Interviewer: The target is a TIGR02444 family protein from Pseudomonas, with the sequence: MNELQQVEAGVMLRRFAEGVYEQPGVEPLLLDLQDNHGCDVLLLLYACWLGQRREAASFSRWEAIVDWHWPWQAQVVTPLRTARRFLKGREDSADLYVKVKGCELEAELLQLERLASHDRGEALDIRRDDSVEEQLAACCDAQGIELSAALRGRLDRLAVLAAPL

The starting minibinder is: MPLADLTEEERRARARLKRKVRNAWAEISQNGPSAEARREAADFYDRFFDPDLTDEELLAILARLEELQQ

Co-folded model of the target and the binder:
């Protein structure tokens, strides 16, 4: 994949994620997955994108994605999220809260754009019948998350809500 | 043990261990009890992004990070 195709793929992935966030019910579900199940929402959105494209990622490909992504999550996104959560509901800093929330979102979307370039052209374990549900489960496995029945149900719901895209 | 030789279940167990290490590191980096604890955690930073770390090395890092939380 040439450099122009990599930039185009990054923009397409970011637009996909923004579109999924705008679907009714998706944002509360993603927050639940993040806050109560410890999922990385960025990686879940990428799993949705792969599954809808009928692309399957092997466990080792997911491991490489997680290892590549985690430093950004730990060093940029999580500190901003912590700051945002501390600022929430503090009326004397409401403008700052809005700015930090915007930085957190941009940090996530920037990394999502980069993910398309990072994961480009790796050997794909393509299976014609692989589903969004299967990619979401693989994503969680690679994140080291145990797949409870409650978590599987929420991932299946996400797959449904992301499907119109 | 090289990642190429691991079974799928061994890979999942390793992913769970790596998650525990990452979470322990993040807790100390944000809420560590002292500057010394945060500095020691920072020394581990580049090491645990190494995909070739053994499970024994990961467990040793986790044990140390858990001690630093005290």
């Amino acid at each position: 994949m040439n450099e122009l195709q990599q930039v185009e793929a990054g923009v397409m992935l970011r637009r996909f994620a923004e579109g999924v966030y705008e679907q009714p019910g998706v944002e509360p579900l993603l927050l639940d997955l993040q806050d109560n199940h410890g999922c990385d929402v960025l990686l879940l959105l990428y799993a949705c994108w792969l599954g809808q494209r009928r692309e399957a990622a092997s466990f080792s490909r997911w491991e490489a994605i997680v290892d590549w992504h985690w430093p950004w999550q730990a060093q940029v996104v999580t500190p901003l999220r912590t700051a945002r959560r501390f600022l929430k509901g503090r009326e004397d800093s409401a403008d700052l809260y809005v700015k930090v929330k915007g930085c957190e979102l941009e940090a996530e979307l920037l990394q999502l754009e980069r993910l398309a370039s990072h994961d480009r052209g790796e050997a794909l374990d393509i299976r014609r019948d692989d589903s969004v549900e299967e990619q979401l489960a693989a994503c969680c496995d690679a994140q080291g998350i145990e797949l409870s029945a409650a978590l599987r149900g929420r991932l299946d719901r996400l797959a449904v809500l992301a499907a119109p895209l | 043990m090289p990642l190429a030789d691991l079974t799928e279940e061994e890979r999942r167990a390793r992913a769970r261990l790596k998650r525990k290490v990452r979470n322990a590191w993040a807790e100390i980096s944000q809420n560590g009890p002292s500057a010394e604890a945060r500095r020691e955690a920072a020394d581990f930073y580049d090491r645990f992004f190494d995909p070739d770390l053994t499970d024994e090395e990961l467990l040793a890092i986790l044990a140390r990070l858990e001690e630093l939380q005290q």

Designer: All structures and effects on binding here are computed predictions, not measurements.

Interviewer: What does K18H+R19H do to the binder?

Designer: Predicted affinity falls sharply, so the starting design remains the incumbent, the best so far. On the first helix, K18 forms a salt bridge with target D67, which H18 loses. R19 hydrogen-bonds to the target backbone at G38 and Q143, while H19 keeps only the G38 bond. Histidine is shorter and mostly uncharged, which may suit neither site, but the two effects can't be separated.

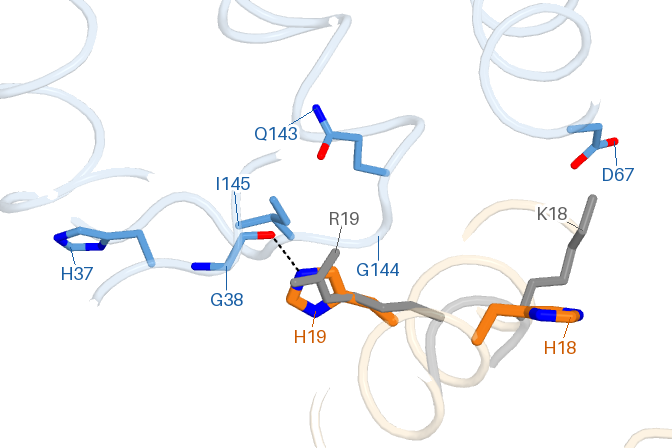
K18H+R19H near target G38, D67 and Q143, with old side chains gray, new ones orange and target residues blue. Throughout, dashed lines are the polar contacts of just the one model drawn; the discussion ignores those that don't recur across predictions.

Interviewer: And F44L?

Designer: Predicted affinity is about the same, and the incumbent stays. Neither phenylalanine nor leucine at this second-helix position makes steady contact with the target.

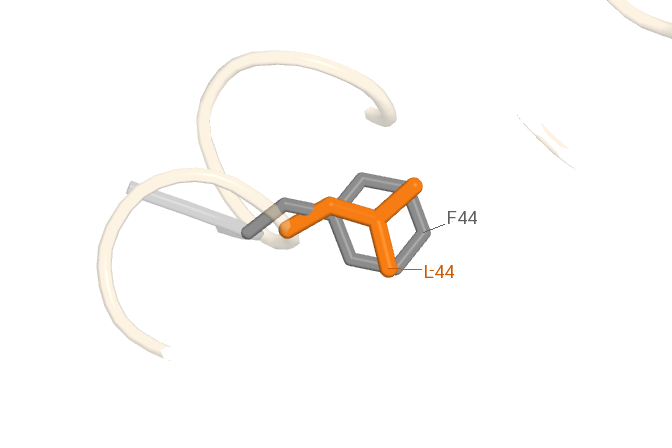
F44L, with no target residue close enough to draw.

Interviewer: What about M1Q?

Designer: It leaves predicted affinity essentially unchanged and isn't kept. The binder's first residue lies in a loop and has no lasting hold on the target in either form.

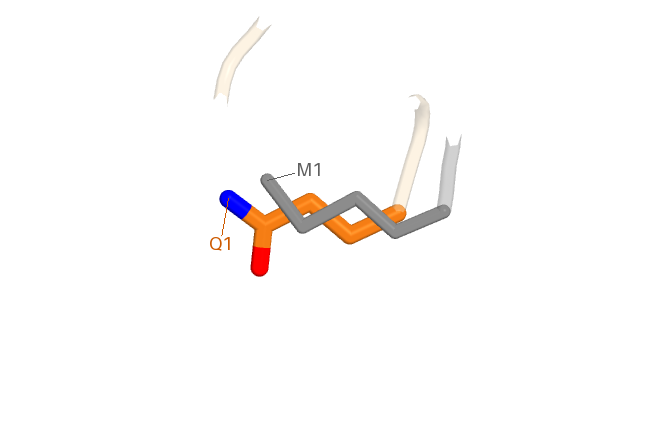
M1Q, with no target residue within drawing range.

Interviewer: How does R22W fare?

Designer: Predicted affinity is lower, so arginine stays. R22, on the first helix, rests against target W70. Tryptophan touches that residue plus Q73 and A74, while binder W25 trades W70 for A74. The bulky ring may displace its neighbor from a useful contact.

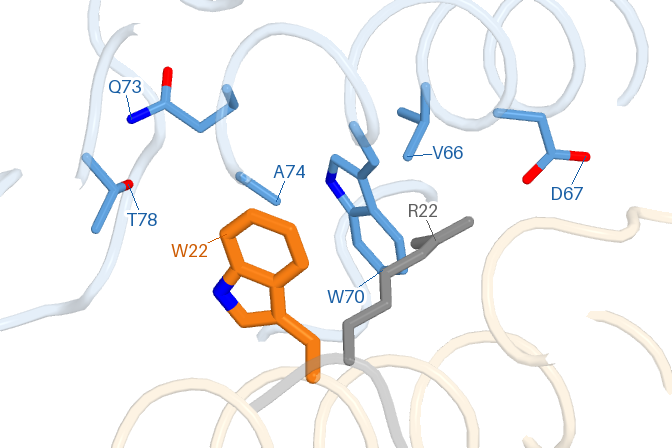
R22W beside target W70, Q73 and A74.

Interviewer: What happens with N23L+S29V?

Designer: Predicted affinity holds level, and neither substitution is adopted. Both first-helix positions become hydrophobic, but neither engages the target steadily before or after.

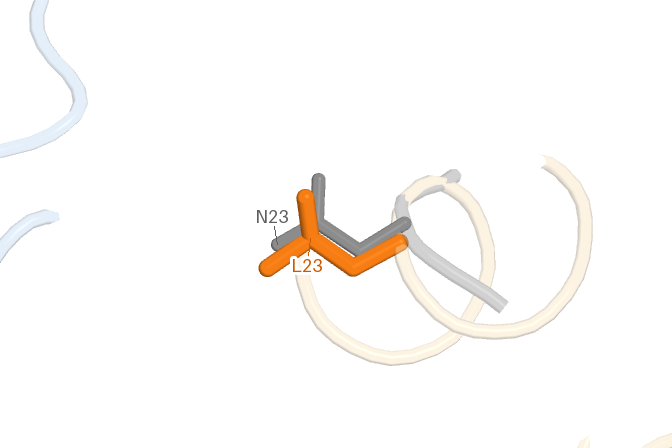
N23L, with no target residue near enough to show.

Interviewer: And the step with F44L+F49H?

Designer: Predicted affinity rises, making this the new incumbent. On the second helix, F49 lies against target W70 and P71, whereas H49 meets D67. Binder K18 gains contact with target E63, and binder R22 gains contact with V66 and a hydrogen bond from its own backbone to W70. Binder F48 leaves W70.

L44 still has no steady contact, and F44L alone made no difference, so F49H is the likelier cause. A polar ring plausibly suits the acidic D67.

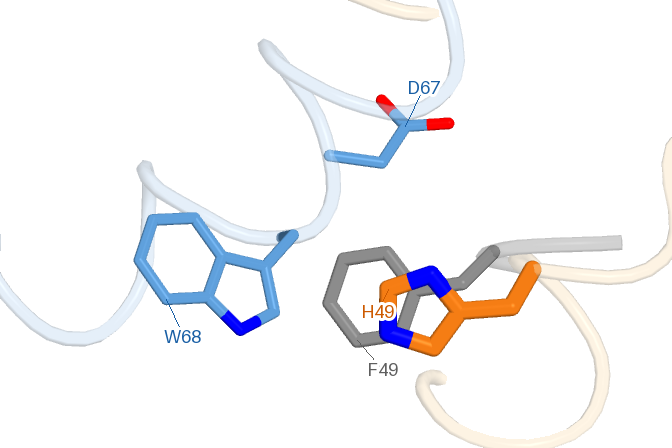
F49H near target D67 and W68, with the old binder laid onto the new pose.

Interviewer: What comes of A15K+W25S?

Designer: Predicted affinity falls steeply, and the pair is dropped. In the incumbent's first helix, A15 sits against target A142, and W25 covers target W70, P71 and Q75. The variant can't be placed on the target with confidence, so its contacts are unknown. Lysine might crowd a tight spot, serine might give up needed packing, or both.

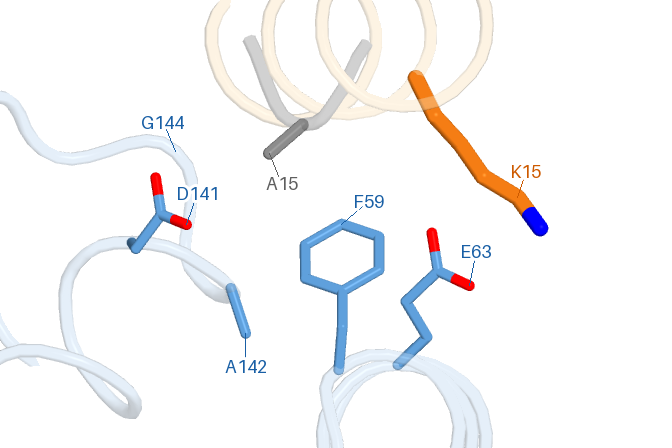
A15K near target F59, E63, D141 and A142.

Interviewer: How about R22K?

Designer: Predicted affinity is much lower, so R22 remains. Lysine preserves the salt bridge to target D67 and the contacts with W70, but loses the packing on V66 and the hydrogen bond to Q143's backbone. Positive charge alone seems insufficient: arginine's longer, branched end can serve several partners at once.

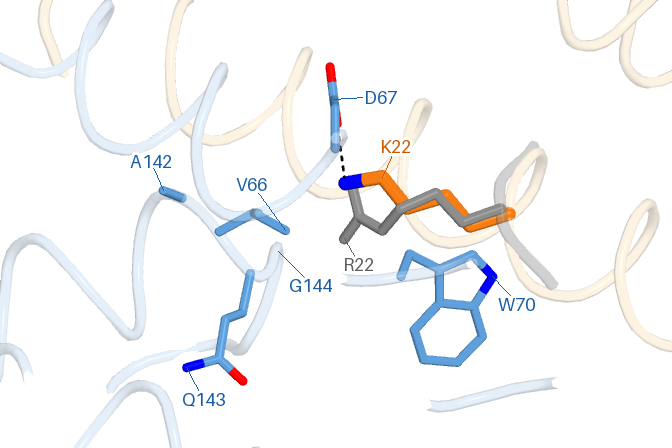
R22K among target V66, D67, W70 and Q143.

Interviewer: What does Y45R do?

Designer: Predicted affinity falls, and the incumbent stands. Y45, on the second helix, hydrogen-bonds to target D67's backbone and packs against W70 and P71. Arginine keeps W70 but bonds to Q75 instead. The binder shifts, and its R22 loses the D67 salt bridge. Tyrosine's rigid ring and hydroxyl may help hold the helices in register.

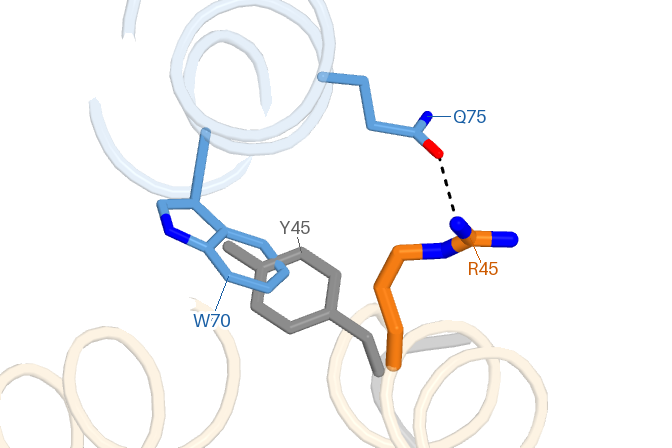
Y45R near target W70 and Q75, with the old binder overlaid on the new pose.

Interviewer: And F48L?

Designer: There is no real change in predicted affinity, so F48 stays. This second-helix position exchanges target D67 for W70 as the binder shifts. Binder K18 and R22 lose some contacts, while W25, Y45 and H49 gain others, perhaps in an even trade.

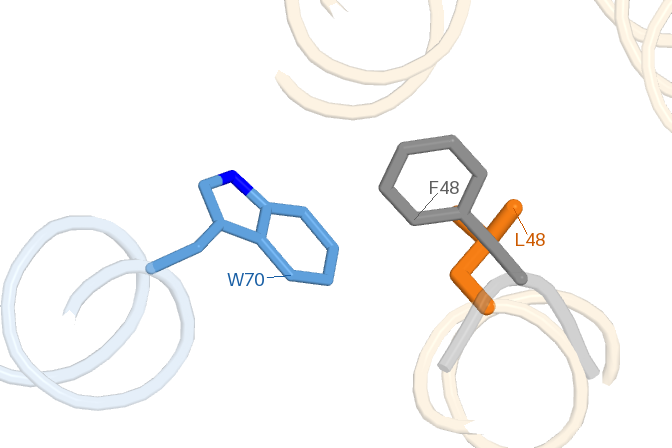
F48L beside target W70, with the old binder superimposed on the new pose.

Interviewer: Where does R11Q lead?

Designer: To higher predicted affinity, and it joins the incumbent. Both side chains, early in the first helix, pack against target F59, but with glutamine, binder A15 reaches F59 too. A somewhat shorter, neutral residue may let the helix settle closer to that ring.

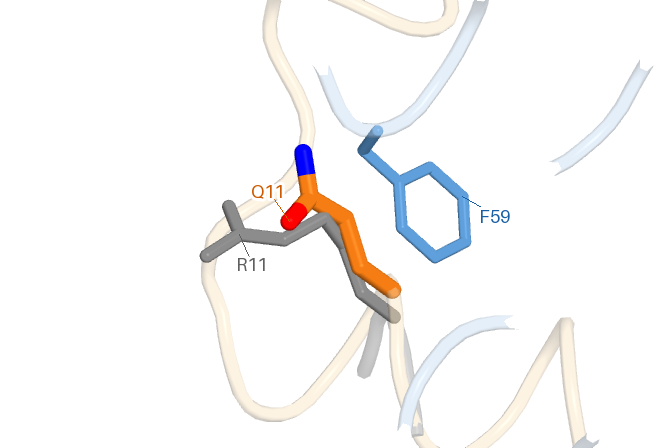
R11Q beside target F59.

Interviewer: What about A15H?

Designer: Predicted affinity falls a long way, and alanine is retained. Histidine keeps alanine's contacts with target F59 and A142 and adds hydrogen bonds to E63 and D141. However, binder R12 loses its salt bridge to D141. The ring probably takes too much room, and its new bonds don't appear to compensate.

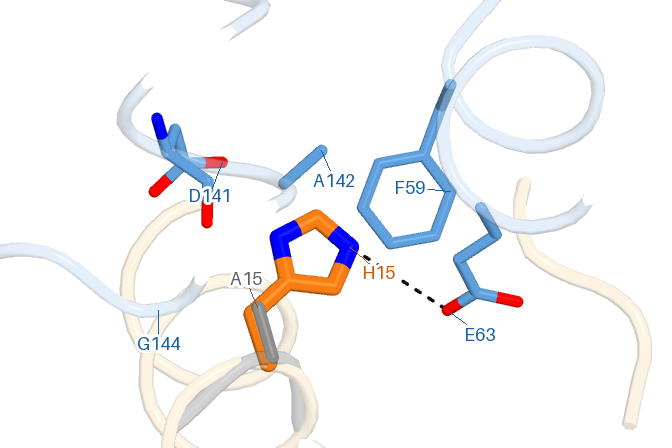
A15H among target F59, E63, D141 and A142.

Interviewer: How does R22Y compare with the incumbent?

Designer: Its predicted affinity is lower, so it is set aside. Tyrosine packs on target W70 and A74, giving up arginine's D67 salt bridge and hydrogen bonds. Binder W25 and A26 lose W70, and Y45 loses its bond to D67's backbone. As with tryptophan, a ring seems to disturb the neighboring residues. The contacts don't explain why lysine fares worse than either ring.

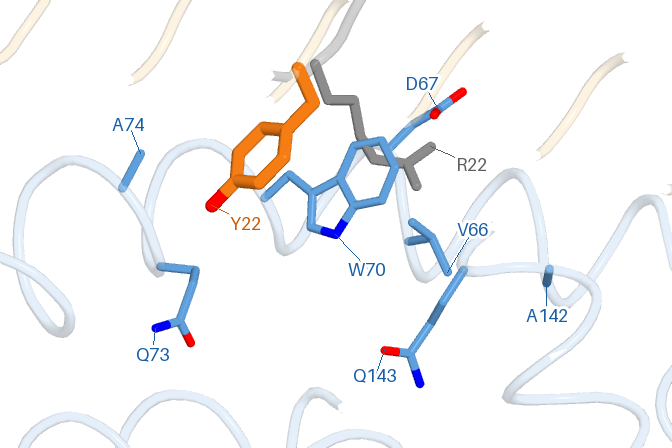
R22Y near target D67, W70, A74 and Q143.

Interviewer: And Q11S?

Designer: Predicted affinity falls markedly, so Q11 stays. Serine still touches target F59, but binder L3 and A15 lose that ring, and binder R14 loses its salt bridge to target E63. Shorter is not always favored here: glutamine may have enough length to support this cluster without arginine's bulk.

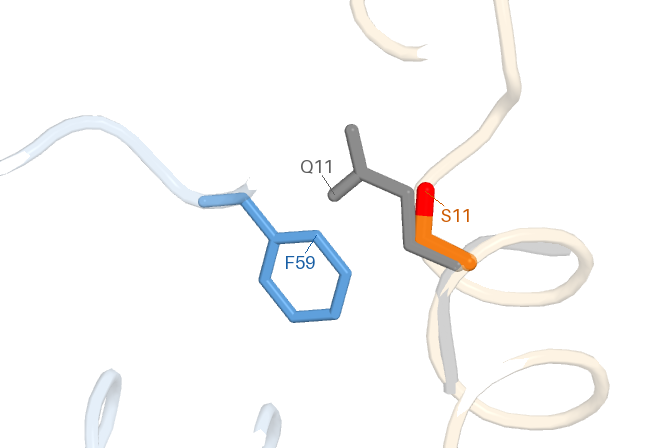
Q11S beside target F59.

Interviewer: What is the effect of H49K?

Designer: Predicted affinity rises, and the incumbent now carries K49. Like histidine, lysine packs against target D67. Binder Y45 also gains packing there, while binder L3 leaves target F59. A positive charge near the aspartate may help, though no salt bridge from K49 appears in the model.

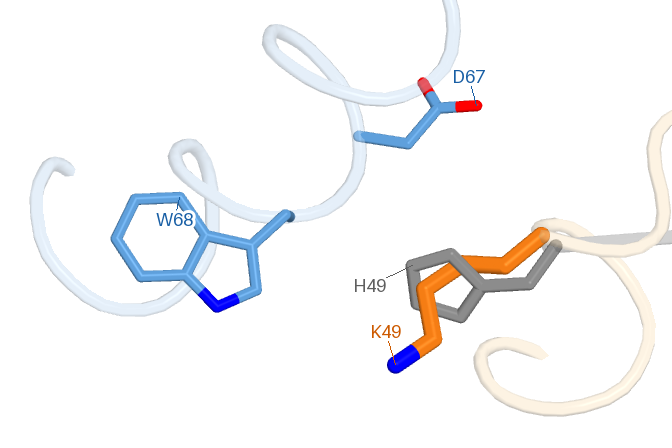
H49K near target D67 and W68.

Interviewer: How does R14N+R19N turn out?

Designer: Predicted affinity is far lower, and both first-helix arginines stay. R14's salt bridge to target E63 dwindles to a glancing contact. N19 touches only target Q143, losing both backbone hydrogen bonds and the packing on G144 and I145. Binder K18 also loses its D67 salt bridge. Asparagine probably lacks the reach and charge, though the loss can't be assigned to either substitution alone.

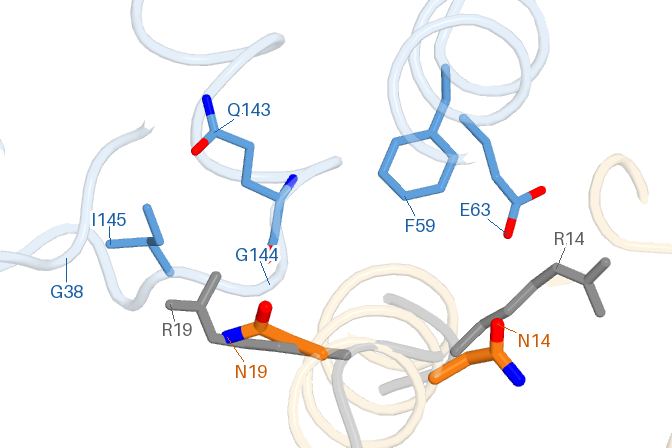
R14N+R19N near target G38, E63, Q143, G144 and I145.

Interviewer: And R14K on its own?

Designer: Predicted affinity falls, leaving the incumbent in place. Lysine keeps the charge but only grazes target E63, and the salt bridge is gone. Arginine's extra reach seems necessary to span that gap.

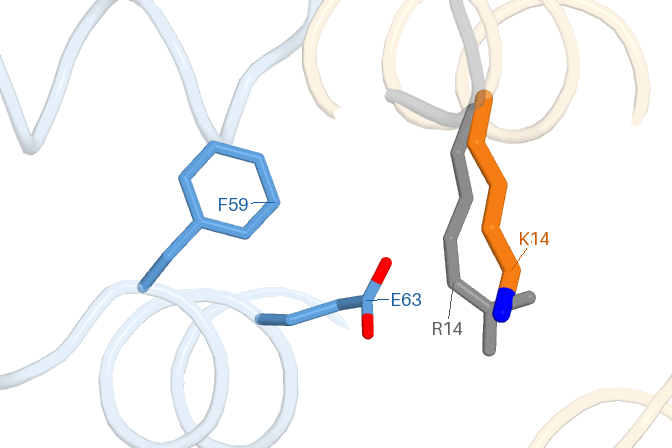
R14K near target F59 and E63.

Interviewer: What does N23S do?

Designer: Predicted affinity hardly moves, so N23 is retained. Both small polar residues merely brush target W70, suggesting that this position lies at the rim of the interface.

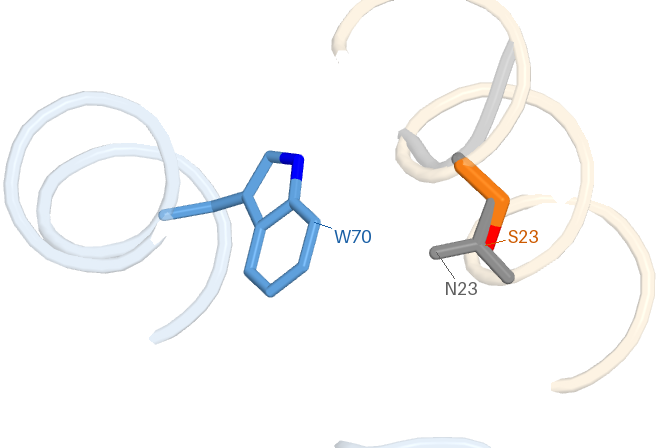
N23S near target W70.

Interviewer: Which design comes out best overall?

Designer: The one carrying R11Q+F44L+F49K. Its predicted affinity is far higher than the starting design's, and its interface is modelled with confidence.

Its sequence is: MPLADLTEEEQRARARLKRKVRNAWAEISQNGPSAEARREAADLYDRFKDPDLTDEELLAILARLEELQQ

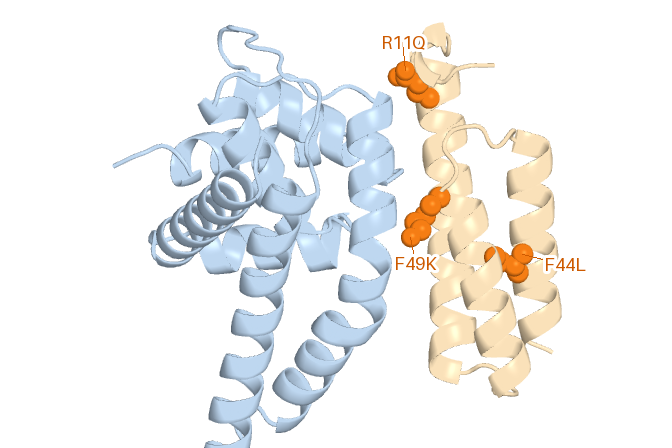
The whole final complex, with the target pale blue, the binder pale orange and side chains that differ from the start as orange spheres.

Interviewer: What does this target want from a binder?

Designer: The predictions favor long, positive side chains facing its acidic residues: binder R12 at target D141, R14 at E63, K18 at E63 and D67, and R22 at D67. Binder R19 and R22 also hydrogen-bond to the target backbone at Q143, with R19 reaching G38 as well. Arginine is preferred over lysine at 14 and 22. The support for R12, K18 and R19 is less direct, since none is changed alone.

Around target W70 and P71, the favored design uses binder W25 and Y45 for aromatic packing. Beside target F59, it has a medium-length, neutral glutamine at 11 and a small alanine at 15. At binder position 49, next to target D67, lysine does best of those tried. Binder positions 1, 23, 29, 44 and 48 tolerate the substitutions tested.

The predictions argue against bulk at 15, aromatic rings at 22, serine at 11 and arginine at 45. They also warn against adding contacts at one position while breaking a neighbor's salt bridge or packing.